The target is a bacterial plasmid stabilization system protein.

Target sequence: MYKIEVTKAFQEDIGRLDRKVARLVLDKAEWIAEHPEAARFPLRHMPEDLRGLHKYRAGDYRMFFWIAHERQHMVLYRVLHRSEAYRQLGL

Starting nanobody, numbered sequentially: EVQLVESGGGLVQAGGSLRLSCAASGSDFDFVLNRWYRQAPGKQRELVASIFSSSSIFYVDSVKGRFTISRDNAENTLYLQMNSLKPEDTAVYYCWDVLAAPEDPNYWGQGTQVTVSS

This is the structural model for those sequences.
Amino acid sequence: MYKIEVTKAFQEDIGRLDRKVARLVLDKAEWIAEHPEAARFPLRHMPEDLRGLHKYRAGDYRMFFWIAHERQHMVLYRVLHRSEAYRQLGL
Amino acid sequence: EVQLVESGGGLVQAGGSLRLSCAASGSDFDFVLNRWYRQAPGKQRELVASIFSSSSIFYVDSVKGRFTISRDNAENTLYLQMNSLKPEDTAVYYCWDVLAAPEDPNYWGQGTQVTVSS
């Protein structure tokens, strides 16, 4: 199982979610960390600082993360409502 | 409903140390993503530190290098080790968990008072 790390931005994002949504997001993150090969296709056309970023659906929310296979780490970047994700990240 | 109970506050001279503890009351409850907040008289509550794991820890600049957040999953207890305390650290300190947070953002537990004298 890959080690899950979180950014400051992710901690700010998830702190704004209600408990049920936060639990859903964290359960999905754990599942990906147990099955890291399920994250097959990073987002295309991202800025350099977001290169390799993946998106995963958690209900009406989108979880954004990186997978570092050589370190066996998963880094959670953001969790945004699908409408907010489009507005902030163009996704 | 889970309530978080802070302890370990007190009166200490500047340069001293305190260790705060946070436990969940009632049922079996596992900490997941935790924070310490503080509120000084007449000021807004502010974030002090947060922890998800040993490699996912963040501090506000004013406490970085002096405070250490930690969690003992076997004891199910959150800690804040406060070293090199300053009078400006005087506040009521509150713990927080992402899954124990109430929907009412104005609801907080009793907290634990930290008073640092010069």

All structures and binding changes here are computed predictions, not laboratory measurements.

Round 1 mutates the binder from S to I at position 54 and V to K at position 98. The pair is predicted to stabilize the complex and becomes the template, the design on which further mutations are made. The starting nanobody cannot be placed reliably, but now I54 in CDR2 rests against target I4 and L26. K98 in CDR3 hydrogen-bonds to the target backbone at G15 and L17 and lies along D18 and R19. Either the hydrophobic contact or the polar one could help.

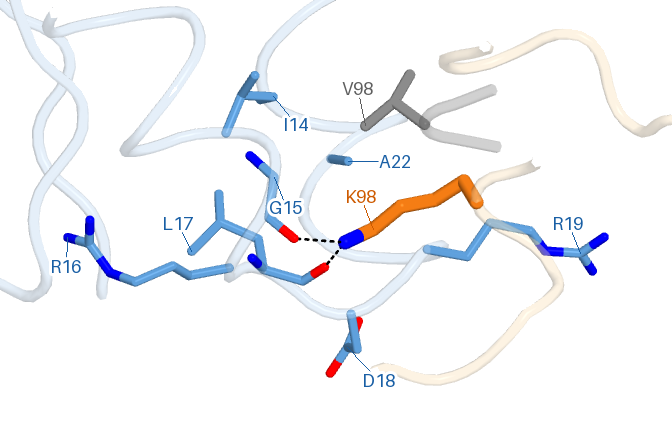
V to K at position 98 near target G15 and L17, with the old side chain gray, the new one orange and target residues blue. Dashes in these pictures mark polar contacts in a single prediction; the description keeps to bonds found in a majority of the models.

Round 2 tries V to G at position 32 and S to T at position 53. The predicted loss is large. In the template, V32 in CDR1 covers target A22 and R23, while S53 grazes target L26. The variant has no dependable placement. Glycine may strip useful nonpolar contact from this helix, though threonine could share the blame.

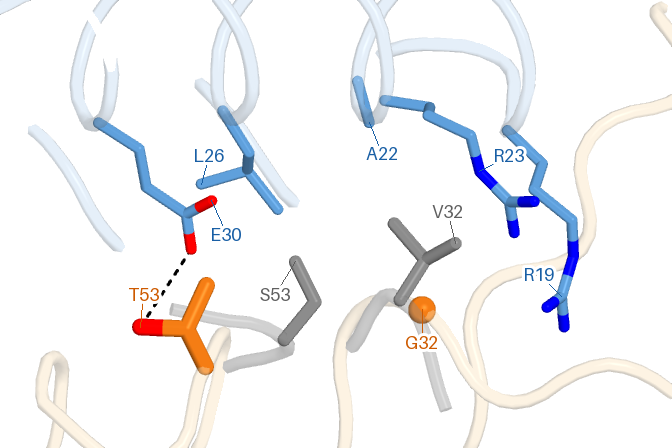
V to G at position 32 and S to T at position 53, near target A22, R23 and L26.

Round 3 changes F to V at position 58 and comes out far behind in the prediction. The F58 ring spans target V6, T7, K8 and Q11, and with valine the binding arrangement becomes uncertain. A short, branched side chain probably cannot cover this stretch from strand to helix.

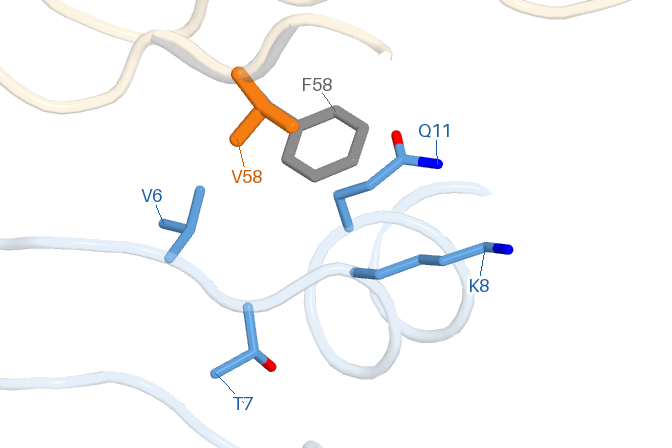
F to V at position 58, overlaid on the template's pose, with target V6, T7, K8 and Q11.

Round 4 makes S to A at position 56, a predicted gain that joins the template. Serine hydrogen-bonds to the backbone of target I4, whereas alanine nestles against that residue. A methyl group seems to suit this hydrophobic spot better than a hydroxyl, which must shed water to form its bond.

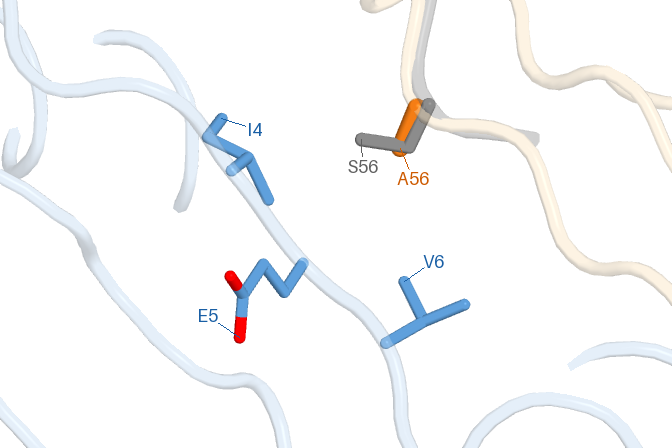
S to A at position 56, beside target I4, E5 and V6.

Round 5 combines L to V at position 33, R to E at 35, F to L at 58 and L to V at 99. By the model, this variant is much less likely to bind, and no clear pose emerges. In the template, L33 meets target I14, R35 hydrogen-bonds to target Q11, F58 covers target V6, K8 and Q11, and L99 brushes target R19. Three hydrophobic side chains shrink and a charge reverses, so the cause cannot be isolated.

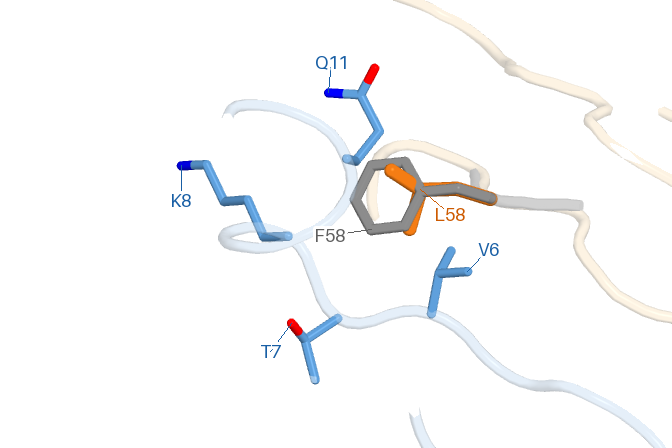
F to L at position 58, overlaid on the template's pose, with target V6, K8 and Q11.

Round 6 brings D to L at position 30, R to Q at 35, F to L at 52 and I to F at 54. Together they are predicted to destabilize the complex severely, leaving its geometry unresolved. Leucine cannot keep D30's salt bridges to target R19 and R23. Also at stake are R35's bonds to target Q11, F52's fit against target V6, Q11, I14 and L26, and I54's against target I4 and L26.

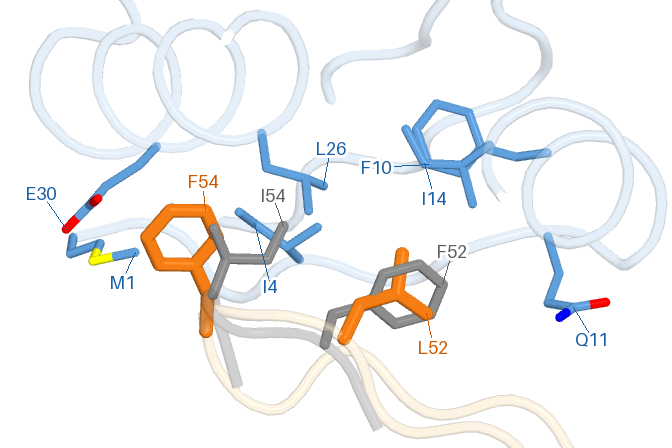
I to F at position 54 and F to L at position 52, near target I4, I14 and L26.

Round 7 introduces A to G at position 100 and P to G at position 102. It comes out ahead in the prediction, and both glycines carry forward. A100 has no consistent partner and P102 leans on target D18. Afterwards both glycines skim D18, and G100 also skims target R19. These faint contacts do not explain the gain, though a more flexible CDR3 might.

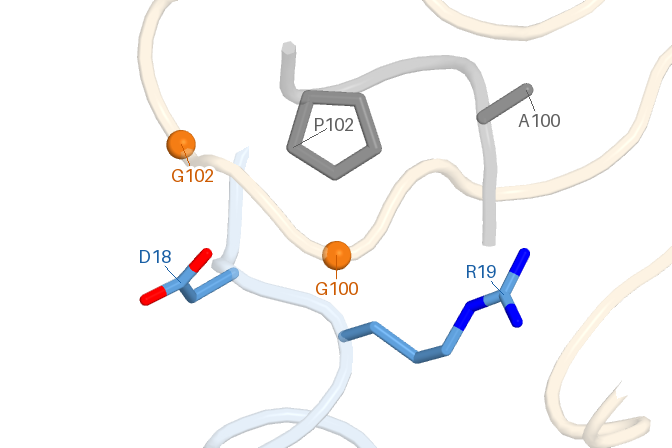
A to G at position 100 and P to G at position 102, near target D18 and R19, with the old binder overlaid on the new pose.

Round 8 pairs R to G at position 35 with K to D at position 98, for a large predicted loss and no trustworthy pose. Both original side chains donate hydrogen bonds to the target backbone, R35 at Q11 and K98 at G15 and L17. Glycine has no side chain to offer, and aspartate is a poor partner for carbonyl oxygens, so either could be costly.

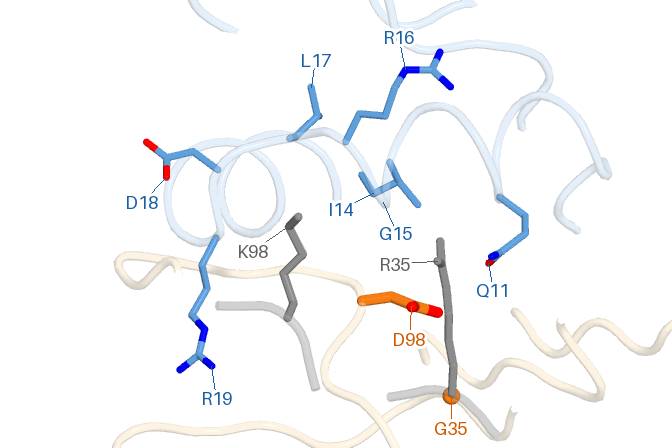
K to D at position 98 and R to G at position 35, overlaid on the template's pose, near target Q11, G15 and L17.

Round 9 tests F to S at position 52 and G to S at position 100. The variant falls far behind in the prediction. Of F52's target partners V6, Q11, I14 and L26, serine keeps only L26, and binder I54 loses target I4. Position 100 keeps its faint contacts, making the missing ring the likelier cause.

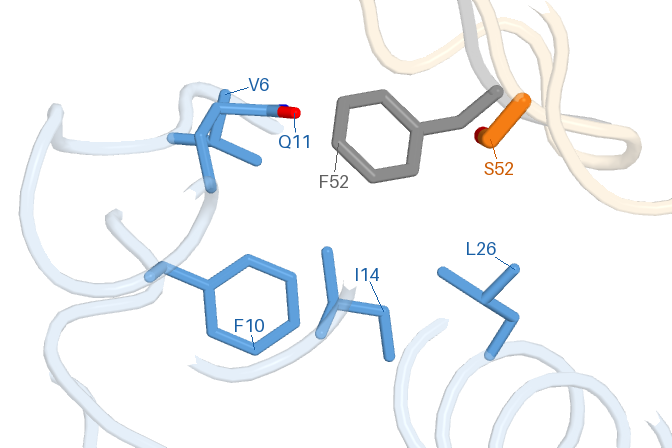
F to S at position 52, among target V6, F10, Q11, I14 and L26.

Round 10 makes R to K at position 35 and G to T at position 100. Binding becomes much less likely, by the model. K35 still hydrogen-bonds to target Q11, but no longer to its backbone. T100 loses the light touch on target D18 and R19, and binder F31 loses its backbone bond to target R23. Other contacts appear, including a salt bridge from D30 to target R19, so the contacts give no clear explanation.

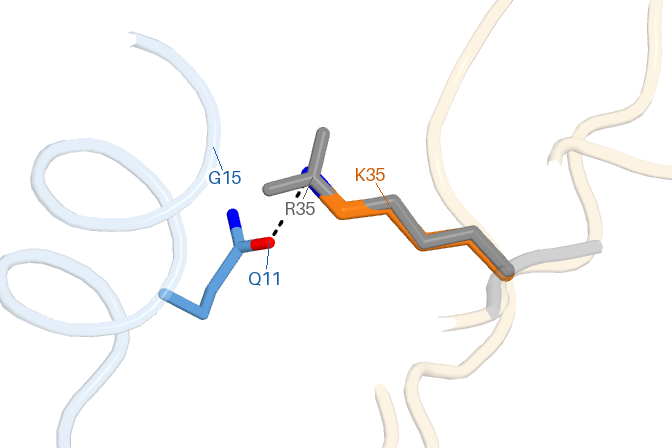
R to K at position 35, with target Q11 and G15.

Round 11 changes D to S at position 30 and A to Q at position 56, a steep predicted loss. S30 stays against target R19 and R23 but cannot form the salt bridge to R23. Q56 trades alanine's nonpolar contact for a hydrogen bond to the backbone of target I4, echoing the earlier serine. The binder shifts, pulling its V32 off target R19, A22 and R23. Either mutation could be responsible.

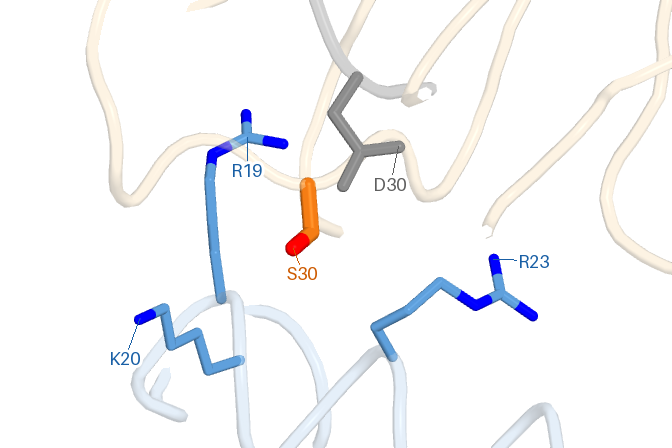
D to S at position 30, near target R19, K20 and R23.

Round 12 reverts K to V at position 98, which is predicted to destabilize the complex greatly. Lysine's bonds to target G15, L17 and R19 disappear, the binder moves, and valine only grazes target Q11. This single mutation shows that lysine matters in the model, probably because its long arm delivers a charged amine to backbone carbonyls at a helix end.

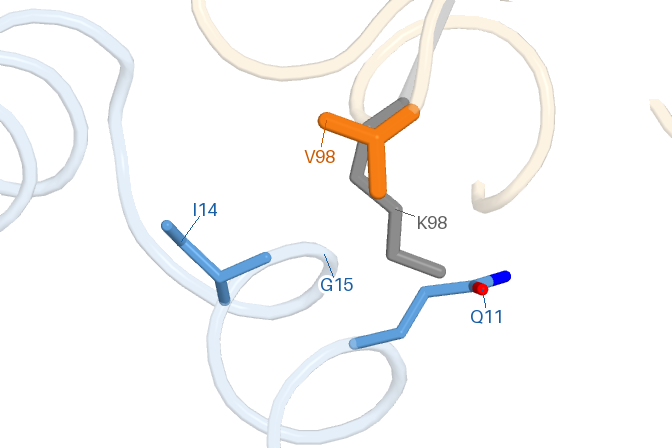
K to V at position 98, near target Q11, I14 and G15, with the old binder overlaid on the new pose.

Round 13 tries I to L at position 54 and lands far behind in the prediction. Isoleucine reaches target I4, L26 and E30, while leucine retains only E30. Binder F31 and F58 also lose contacts with target R23 and V6, respectively. Since the two side chains are isomers, the site appears to select for shape as well as hydrophobicity.

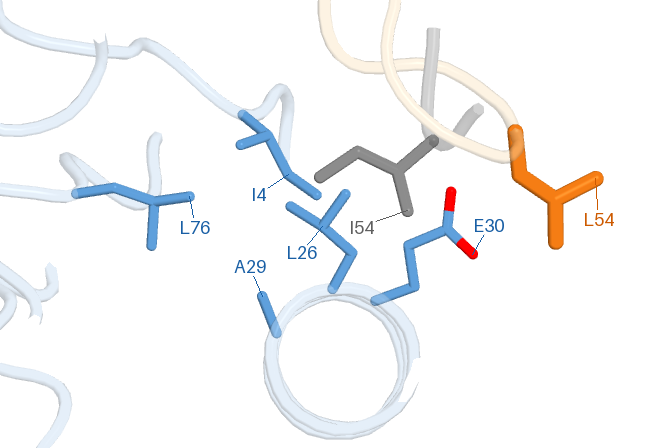
I to L at position 54, among target I4, L26, A29 and E30.

Round 14 combines V to I at position 32, R to T at 35, L to D at 99 and E to S at 103. The result is a predicted gain, and all four enter the template. I32 keeps target R19 and A22 but releases R23, while T35 bonds to target Q11 without using that residue's backbone. D99 only brushes target R19, where L99 made a backbone bond, though the opposite charges may attract. Position 103 has no lasting contact either way.

Elsewhere, binder L33, F52 and K98 gain target Q11, F10 and I14, respectively, while F58 loses target Q11 and K98 loses target D18. No single mutation can take the credit, but arginine at 35 is evidently replaceable.

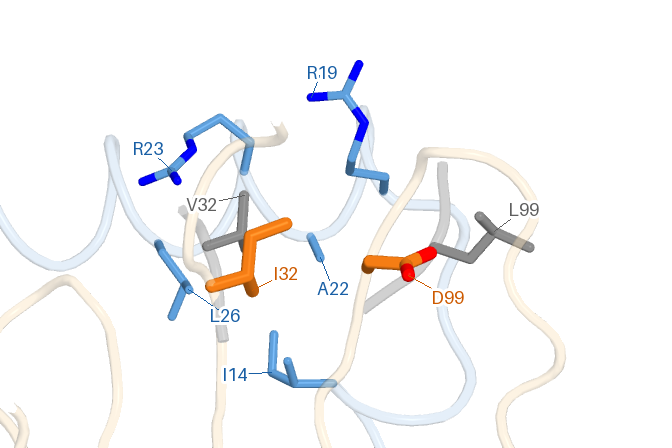
V to I at position 32 and L to D at position 99, near target R19, A22 and R23.

Round 15 makes G to D at position 100, which comes out behind in the prediction. Aspartate presses against target R19, which glycine only skims. Binder I32 regains target R23, and binder L33 loses target Q11. The contacts leave the loss unexplained, but serine and threonine here also belong to losing variants, so the loop may need glycine's backbone freedom.

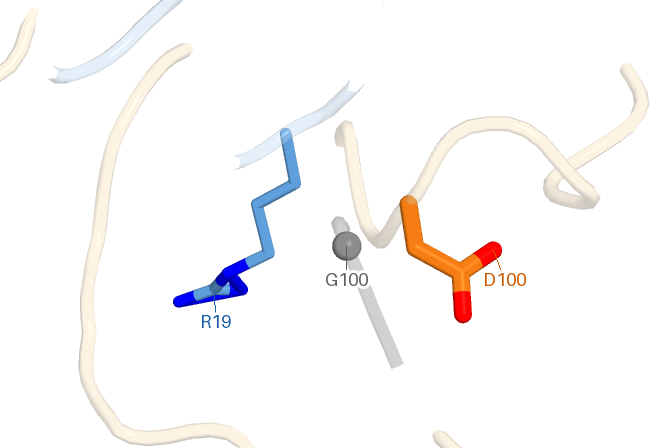
G to D at position 100, beside target R19.

Round 16 introduces S to G at position 55 and N to S at position 106. The model rates this variant more likely to bind, and both mutations are kept. Neither position steadily touches the target before or after, and binder I32 loses target A22, so the contacts do not account for the gain.

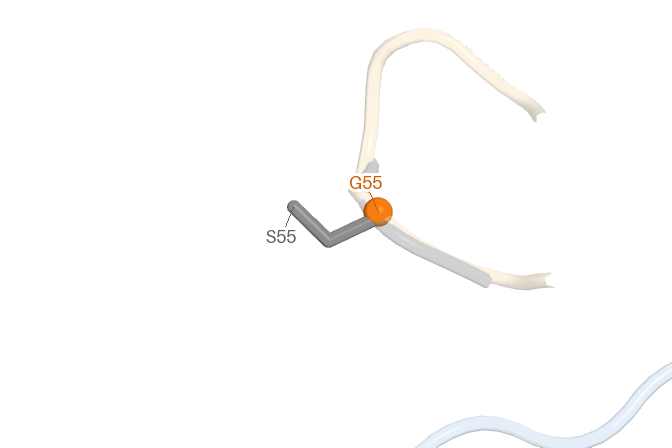
S to G at position 55, with no target residue close enough to draw.

The round 16 design is the best overall, far ahead of the start in the prediction and with a confidently modelled interface.

Final sequence: EVQLVESGGGLVQAGGSLRLSCAASGSDFDFILNTWYRQAPGKQRELVASIFSIGAIFYVDSVKGRFTISRDNAENTLYLQMNSLKPEDTAVYYCWDKDGAGSDPSYWGQGTQVTVSS

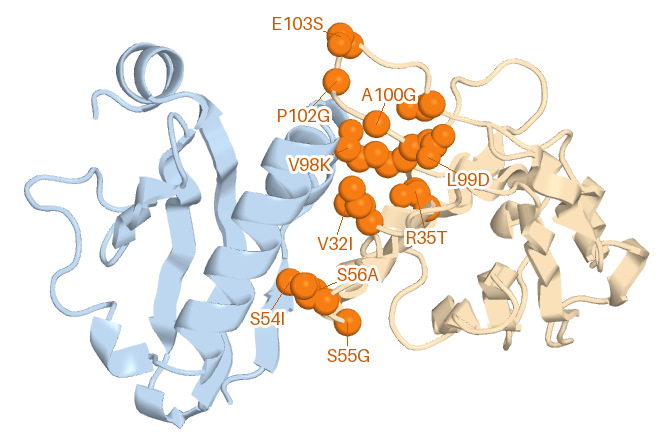
The final complex, with the target pale blue, the binder pale orange and side chains that differ from the start as orange spheres.

The predictions favor a hydrophobic CDR2 over target I4, V6, I14 and L26 and their neighbors, with aromatic rings at binder positions 52 and 58, isoleucine at 54 and a small alanine at 56. Binder I32, L33 and framework L47 extend this surface. Polar anchors complete it: lysine at 98 for the target backbone at G15 and L17, aspartate at 30 for target R23, and hydroxyl side chains at 35 and 50 for target Q11. Glycines at 100 and 102 appear to suit CDR3.

The clearest changes to avoid, each a predicted loss on its own, are valine at 58 or 98, leucine at 54 and aspartate at 100. Combined mutations also argue, less directly, against removing the ring at 52, the side chain at 32 or the negative charge at 30.